# Mutations at the interface of a nanobody and a Nocardioides DUF4439 protein

The nanobody covered a helical surface of a DUF4439 domain-containing protein from Nocardioides, where alanines and other nonpolar residues lay among polar and charged side chains. All structures were models, and every effect on binding described here came from calculation rather than experiment.

Target sequence: MSTSASQVEALQDTLAAEHAAVQLLGAFGGALSATADPGLHLLLVARHRRHRERREFLTVTLRGLGETPVPAAAAYALPDDLGDPVVVREEGARTEDRCLQRYATLVAASTAELRAWAIEALAESAGALVSWGNPPTAFPGAPELQD

Starting nanobody: QVQLVESGGGLVQAGGSLRLSCAASGRTSDIFIMGWFRQAQGKEREFVATIVTSDGDTYYTNSVKGRFTISRDDATNTVYLQMNSLKPEDTAIYYCAAFVLYPGGGSKIVYVSHYWGQGTQVTVSS

Computed backbone of the complex, before any changes:
Amino acid sequence: MSTSASQVEALQDTLAAEHAAVQLLGAFGGALSATADPGLHLLLVARHRRHRERREFLTVTLRGLGETPVPAAAAYALPDDLGDPVVVREEGARTEDRCLQRYATLVAASTAELRAWAIEALAESAGALVSWGNPPTAFPGAPELQD
Amino acid sequence: QVQLVESGGGLVQAGGSLRLSCAASGRTSDIFIMGWFRQAQGKEREFVATIVTSDGDTYYTNSVKGRFTISRDDATNTVYLQMNSLKPEDTAIYYCAAFVLYPGGGSKIVYVSHYWGQGTQVTVSS
């Protein structure tokens, strides 16, 4: 029923968005000072890991359907100020929103366990938008404060 | 464009129950998912439960399965979260959320907006 060309297309579009997320967040992770902005850096690391995990799930899912997963692009446009926390927050939120948009389409195009996974991804990205808009600050007892 | 009002939070002892309510108003006809999120102090906001408006399917984060139940009254655009067997780790501000679809100029392309309530505090004492 929902195992149609539209489900495969939604999976591929979502994978393309996750490829971009992994590249962008990786670039910010290499440039943002962990000691100057430890809360934002922890958020960046956590989100980068989650987007990599999603990328893997989408890749495995597409291969399981007999499809060739779309590869990452050869290059991605990056902003000039990769170490600027304002740029990181804005681009992190934009990245999360792009993924959220693709997961909404995937929810509409899927059923059963894939739909359940897509709803969790959608919801997680919505919560992450809040975190990008108000990243964790240094708190007593936070691991980054112990360095 | 969509307003969400939560109620029902409070202080409860571990093992107790609470029922949260969230009334949606405004342009509610395009809401496709409503749900509950929570944010403990110093933590990221996390998904708790969602309900799909078109078919009533529900989804839960693992830590609340079997204890929490989301439901919706279609006539009033109100969602509920029944929270049983509460634990201290359930302590958080609980936010209602609504996800609204807009068509993007083709039948398969959609845009989504999301709306949050102001939150209601749930505190579970040991």

Residues are numbered sequentially along each chain, without an antibody numbering scheme. Initially, the binder's CDR3 loop lay against target Leu100, Gln101, Ala104 and Thr105, while its Lys108 formed a salt bridge with Glu9. CDR2 met target Arg115, Ala116 and Ile119, and the framework covered the helix from Ala123 to Ser131. Each step introduced one binder mutation into the best design so far and was judged against that design.

## V112W

The first step put tryptophan in place of CDR3 Val112, which touched target Leu100, Gln101 and Ala104 and made a backbone hydrogen bond to Gln101. Predicted binding was weaker. Tryptophan kept the bond but lost Leu100, suggesting that its large ring fitted this spot less well.

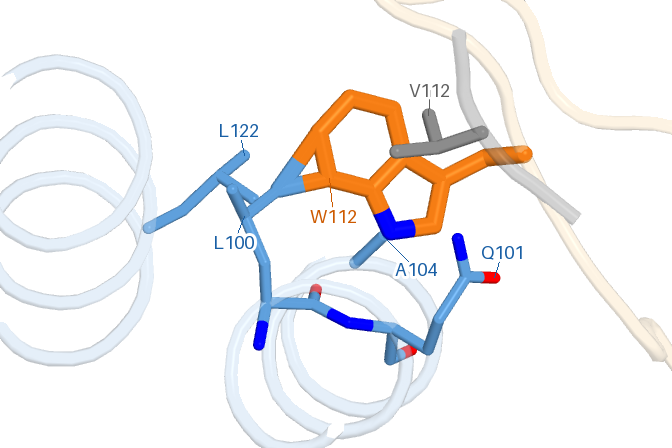
V112W beside target Leu100, Gln101, Ala104 and Leu122, with the old side chain in gray, the new one in orange and the target in blue. Throughout, dashed lines are the polar contacts of just the one model drawn; the description keeps to bonds found in a majority of the models.

## I33R

Ile33 in CDR1, which only grazed target Ile119 and Leu122, became arginine. Predicted affinity fell sharply. No reliable binding pose emerged, possibly because a long, charged side chain was poorly accommodated beside these nonpolar residues.

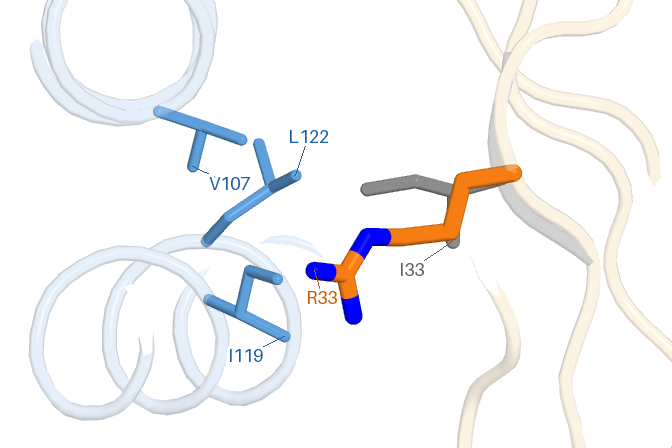
I33R, laid onto the earlier design's pose, near target Val107, Ile119 and Leu122.

## F32Y

Tyrosine replaced CDR1 Phe32, which had no consistent contact with the target. Predicted binding was stronger, and the mutation was carried forward. Tyr32 rested against target Val107, and binder Val110 gained contact with Ala108. The added hydroxyl may have helped seat the ring against the helix.

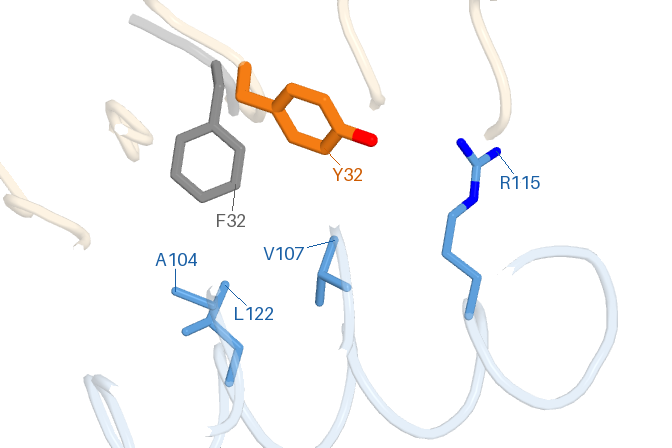
F32Y with target Ala104, Val107, Arg115 and Leu122.

## V110L

Val110 in CDR3 lay against target Ala104, Thr105 and Ala108, with a backbone hydrogen bond to Thr105. Changing it to leucine was expected to reduce affinity. Leucine retained only the packing on Thr105, so the shorter, β-branched valine probably let the loop approach the helix more closely.

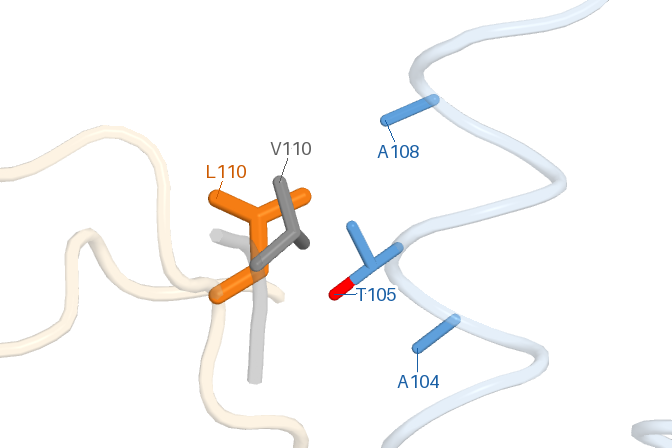
V110L with target Ala104, Thr105 and Ala108.

## Y111S

Serine was substituted for CDR3 Tyr111, which lightly brushed target Gln101, Arg102 and Ala104. The variant was predicted to bind more weakly. Serine only skimmed Gln101, the binder shifted, and its Val110 lost target Ala108. The aromatic ring may have helped position the loop.

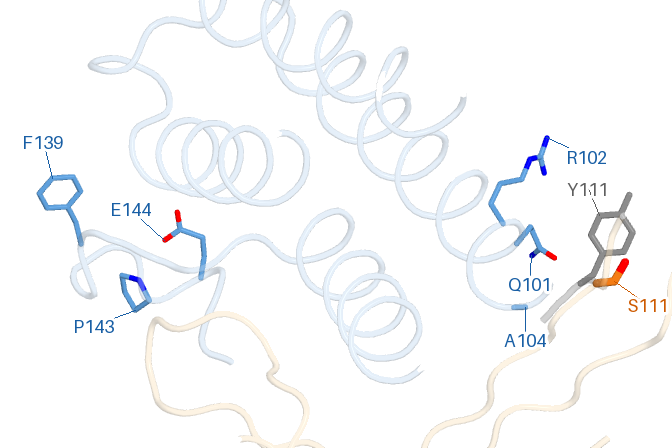
Y111S with target Gln101, Arg102, Ala104, Phe139, Pro143 and Glu144.

## Y111R

The same lightly contacting Tyr111 was next changed to arginine. Predicted affinity fell. Arginine made only marginal contact with target Gln101 and Ala104. Together with the serine result, this suggested that length could not replace the ring, although the contacts offered little explanation.

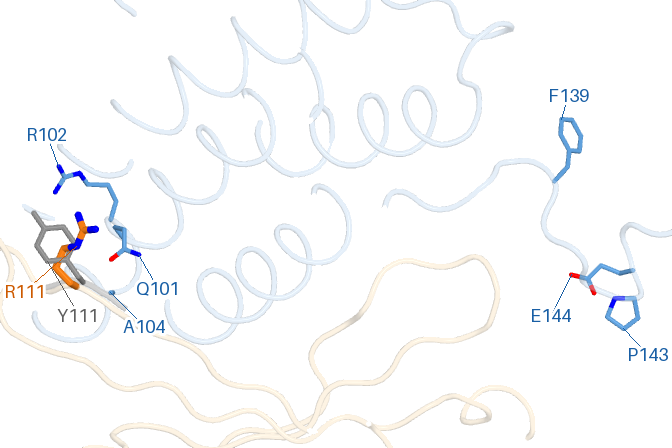
Y111R with target Gln101, Arg102, Ala104, Phe139, Pro143 and Glu144.

## S113L

Ser113 in CDR3 had no persistent target contact and was mutated to leucine. Predicted binding was much weaker. Leucine found no stable partner either, and the binder moved: its Tyr32, Ile33 and Arg45 lost target Val107, Ile119 and Val130, respectively, while new contacts gathered at Arg115. The added bulk may have disturbed the loop.

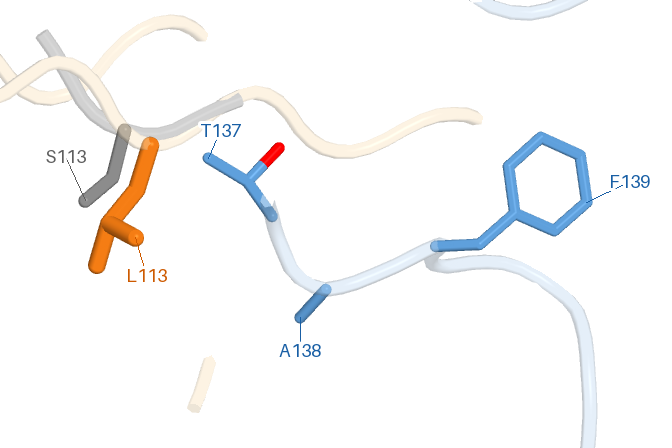
S113L near target Thr137, Ala138 and Phe139.

## I31L

This step exchanged CDR1 Ile31, which lacked any regular target contact, for its isomer leucine. Predicted affinity rose, and Leu31 joined Tyr32 in the best design so far. Leucine also stayed off the target, but the pose changed. Binder Tyr32 now hydrogen-bonded to the backbone of Ala104 and Ala108, and Val52 met Arg115, although Val110 lost Ala108 and Val112 lost Leu100. The benefit was probably indirect, arising from how CDR1 presented its tyrosine.

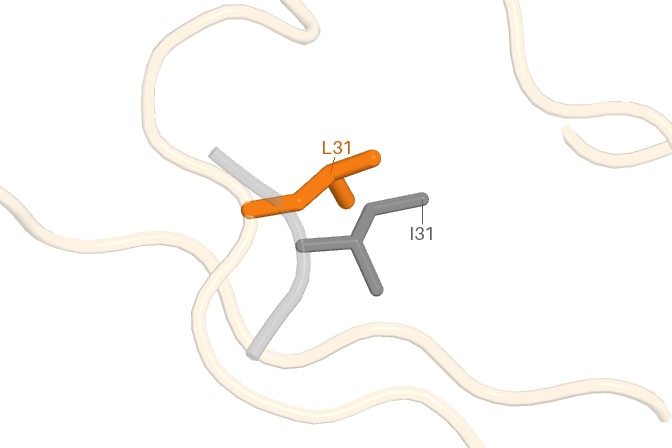
I31L, with no target residue close enough to be drawn.

## F99G

Phe99 in CDR3, which rested on target Leu122 and Ala126, was replaced by glycine. This was expected to reduce affinity greatly. The complex could not be modelled with confidence. Removing the ring likely left a hydrophobic gap and loosened the base of the loop.

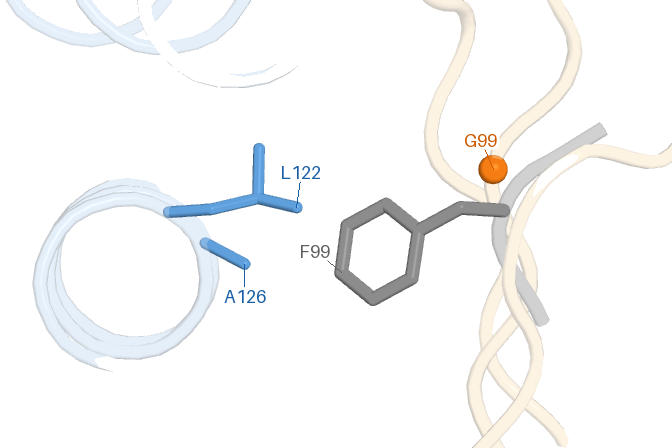
F99G with target Leu122 and Ala126.

## V110G

Glycine was also tried at binder Val110, then in contact with target Ala104 and Thr105 and hydrogen-bonded to the latter through the backbone. Predicted binding was weaker. Glycine held neither residue, and binder Ile109 took over the packing in an altered pose. Valine thus seemed the right size, between glycine and leucine.

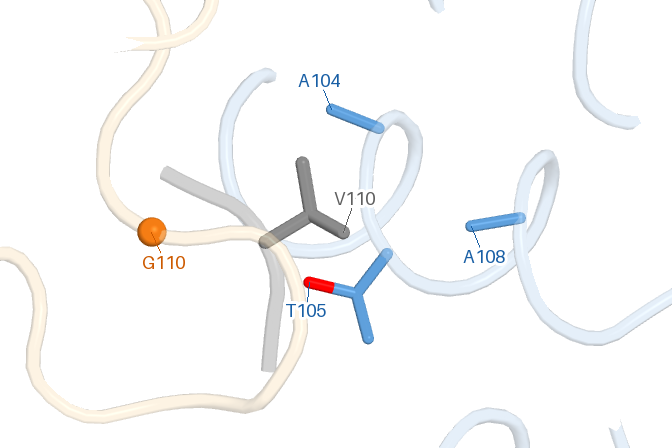
V110G with target Ala104, Thr105 and Ala108.

## I109Q

Ile109 in CDR3, in glancing contact with target Arg102 and Thr105, became glutamine. The variant was predicted to bind far more weakly. Glutamine made no lasting contact, the binder shifted, and its Tyr111 no longer packed against target Gln101. Isoleucine's nonpolar bulk may have supported the loop's shape.

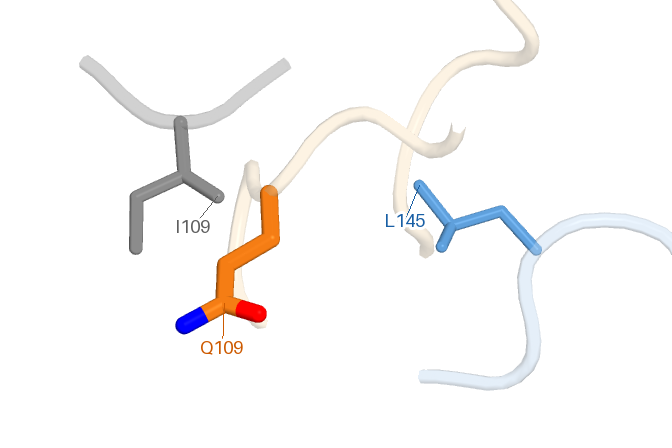
I109Q, with the old binder laid onto the new pose, near target Leu145.

## S54F

Phenylalanine replaced CDR2 Ser54, which did not consistently reach the target. Predicted affinity fell steeply. The ring only brushed target Arg115, while binder Val52 lost that residue and Tyr111 lost Gln101. A bulky group may have crowded the CDR2 turn.

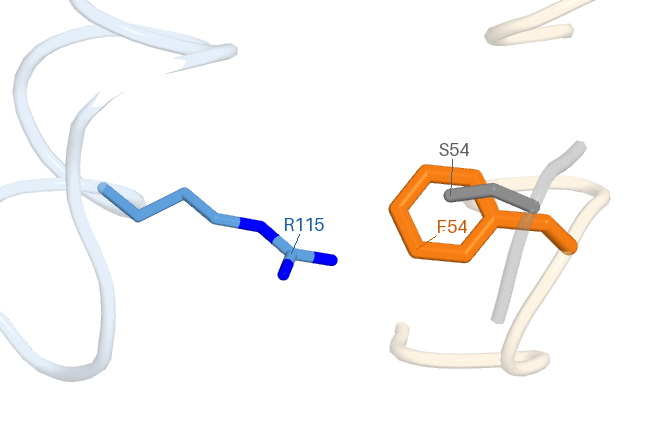
S54F beside target Arg115.

## D55W

Asp55 in CDR2 formed a salt bridge with target Arg115 and was mutated to tryptophan. Predicted binding was far weaker. The ring lay against Arg115, but the pose moved and binder Tyr32 lost its hydrogen bonds to the target backbone. Packing apparently could not substitute for charge pairing.

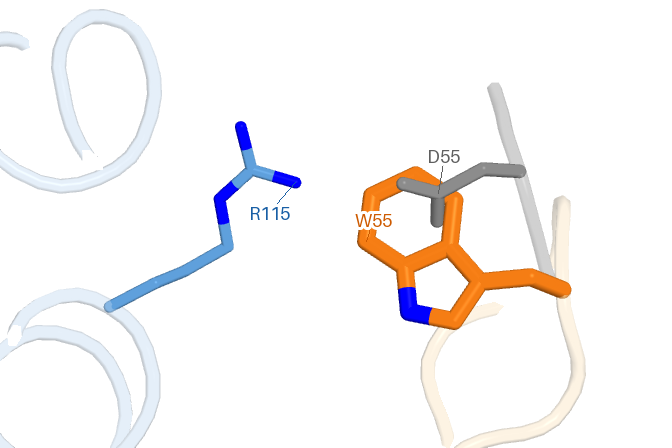
D55W beside target Arg115.

## V112N

Binder Val112, still touching target Ala104 and making its backbone hydrogen bond to Gln101, was changed to asparagine. The mutation was expected to reduce affinity. Asparagine kept neither interaction, and in the displaced pose binder Tyr32 and Val110 lost their hydrogen bonds. As with tryptophan, the result pointed to a preference for a compact nonpolar residue.

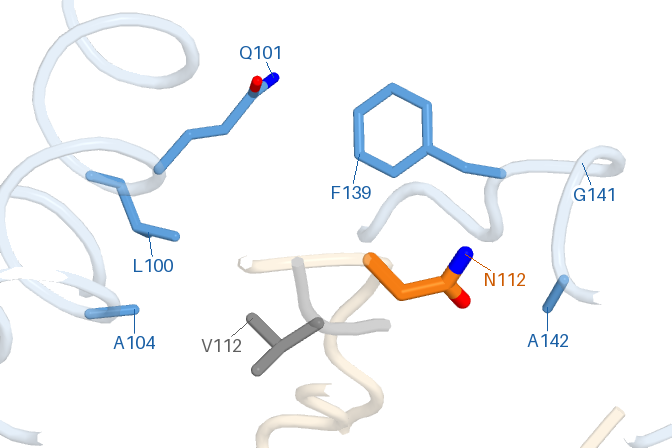
V112N with target Leu100, Gln101, Ala104, Phe139, Gly141 and Ala142.

## I109T

Threonine was placed at binder Ile109, which just reached target Arg102 and Thr105. Predicted affinity fell substantially. Threonine preserved those faint contacts, yet binder Tyr111 again lost its packing on Gln101. The contacts hardly explained so large an effect, but both polar replacements suggested a need for hydrophobic bulk, which β-branching alone did not meet.

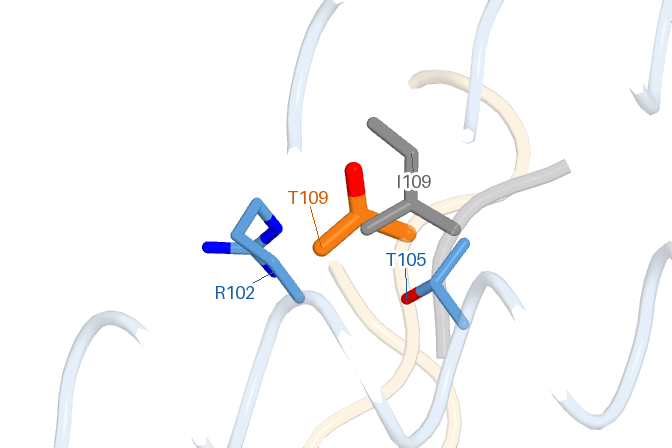
I109T with target Arg102 and Thr105.

## The resulting design

The best design overall carried F32Y and I31L. It was predicted to bind far more tightly than the starting nanobody, and its interface was modelled with confidence.

Final nanobody: QVQLVESGGGLVQAGGSLRLSCAASGRTSDLYIMGWFRQAQGKEREFVATIVTSDGDTYYTNSVKGRFTISRDDATNTVYLQMNSLKPEDTAIYYCAAFVLYPGGGSKIVYVSHYWGQGTQVTVSS

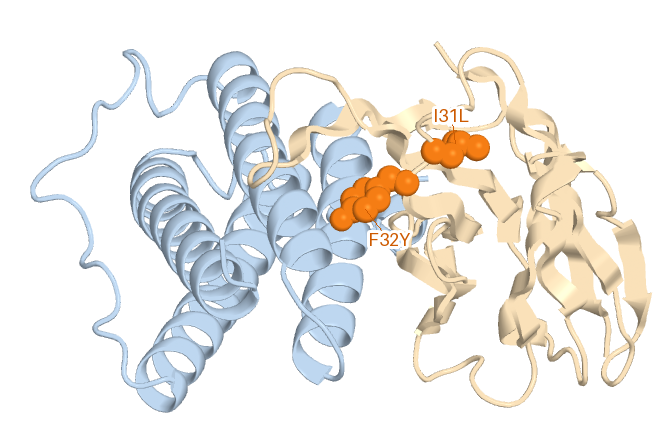
The final complex, with the target in pale blue, the binder in pale orange and the side chains that differ from the start as orange spheres.

## What the target asked of a binder

The predictions favored close nonpolar packing against the helices, supported by hydrogen bonds and charge pairs. In CDR1, Tyr32 lay on target Ala104 and Val107 and bonded to the backbone, apparently helped by Leu31. In CDR3, compact valines at 110 and 112 suited target Ala104 and permitted backbone hydrogen bonds to Thr105 and Gln101, while Phe99 covered Leu122 and Ala126. The binder's Ile109 and aromatic Tyr111 were preferred despite modest contacts.

Target Arg115 favored an acidic partner at binder position 55 and also paired with Asp57. That residue went untested, as did the Lys108 salt bridge to target Glu9 and the packing by binder Phe37, Arg45, Phe47, Tyr59 and Trp116.

The predictions argued against charge at binder position 33, polar residues at 109 or 112, glycine at 99 or 110, and added bulk at 54, 110, 112 or 113. Positions with little direct contact were not safely interchangeable, probably because they shaped the loops that met the target.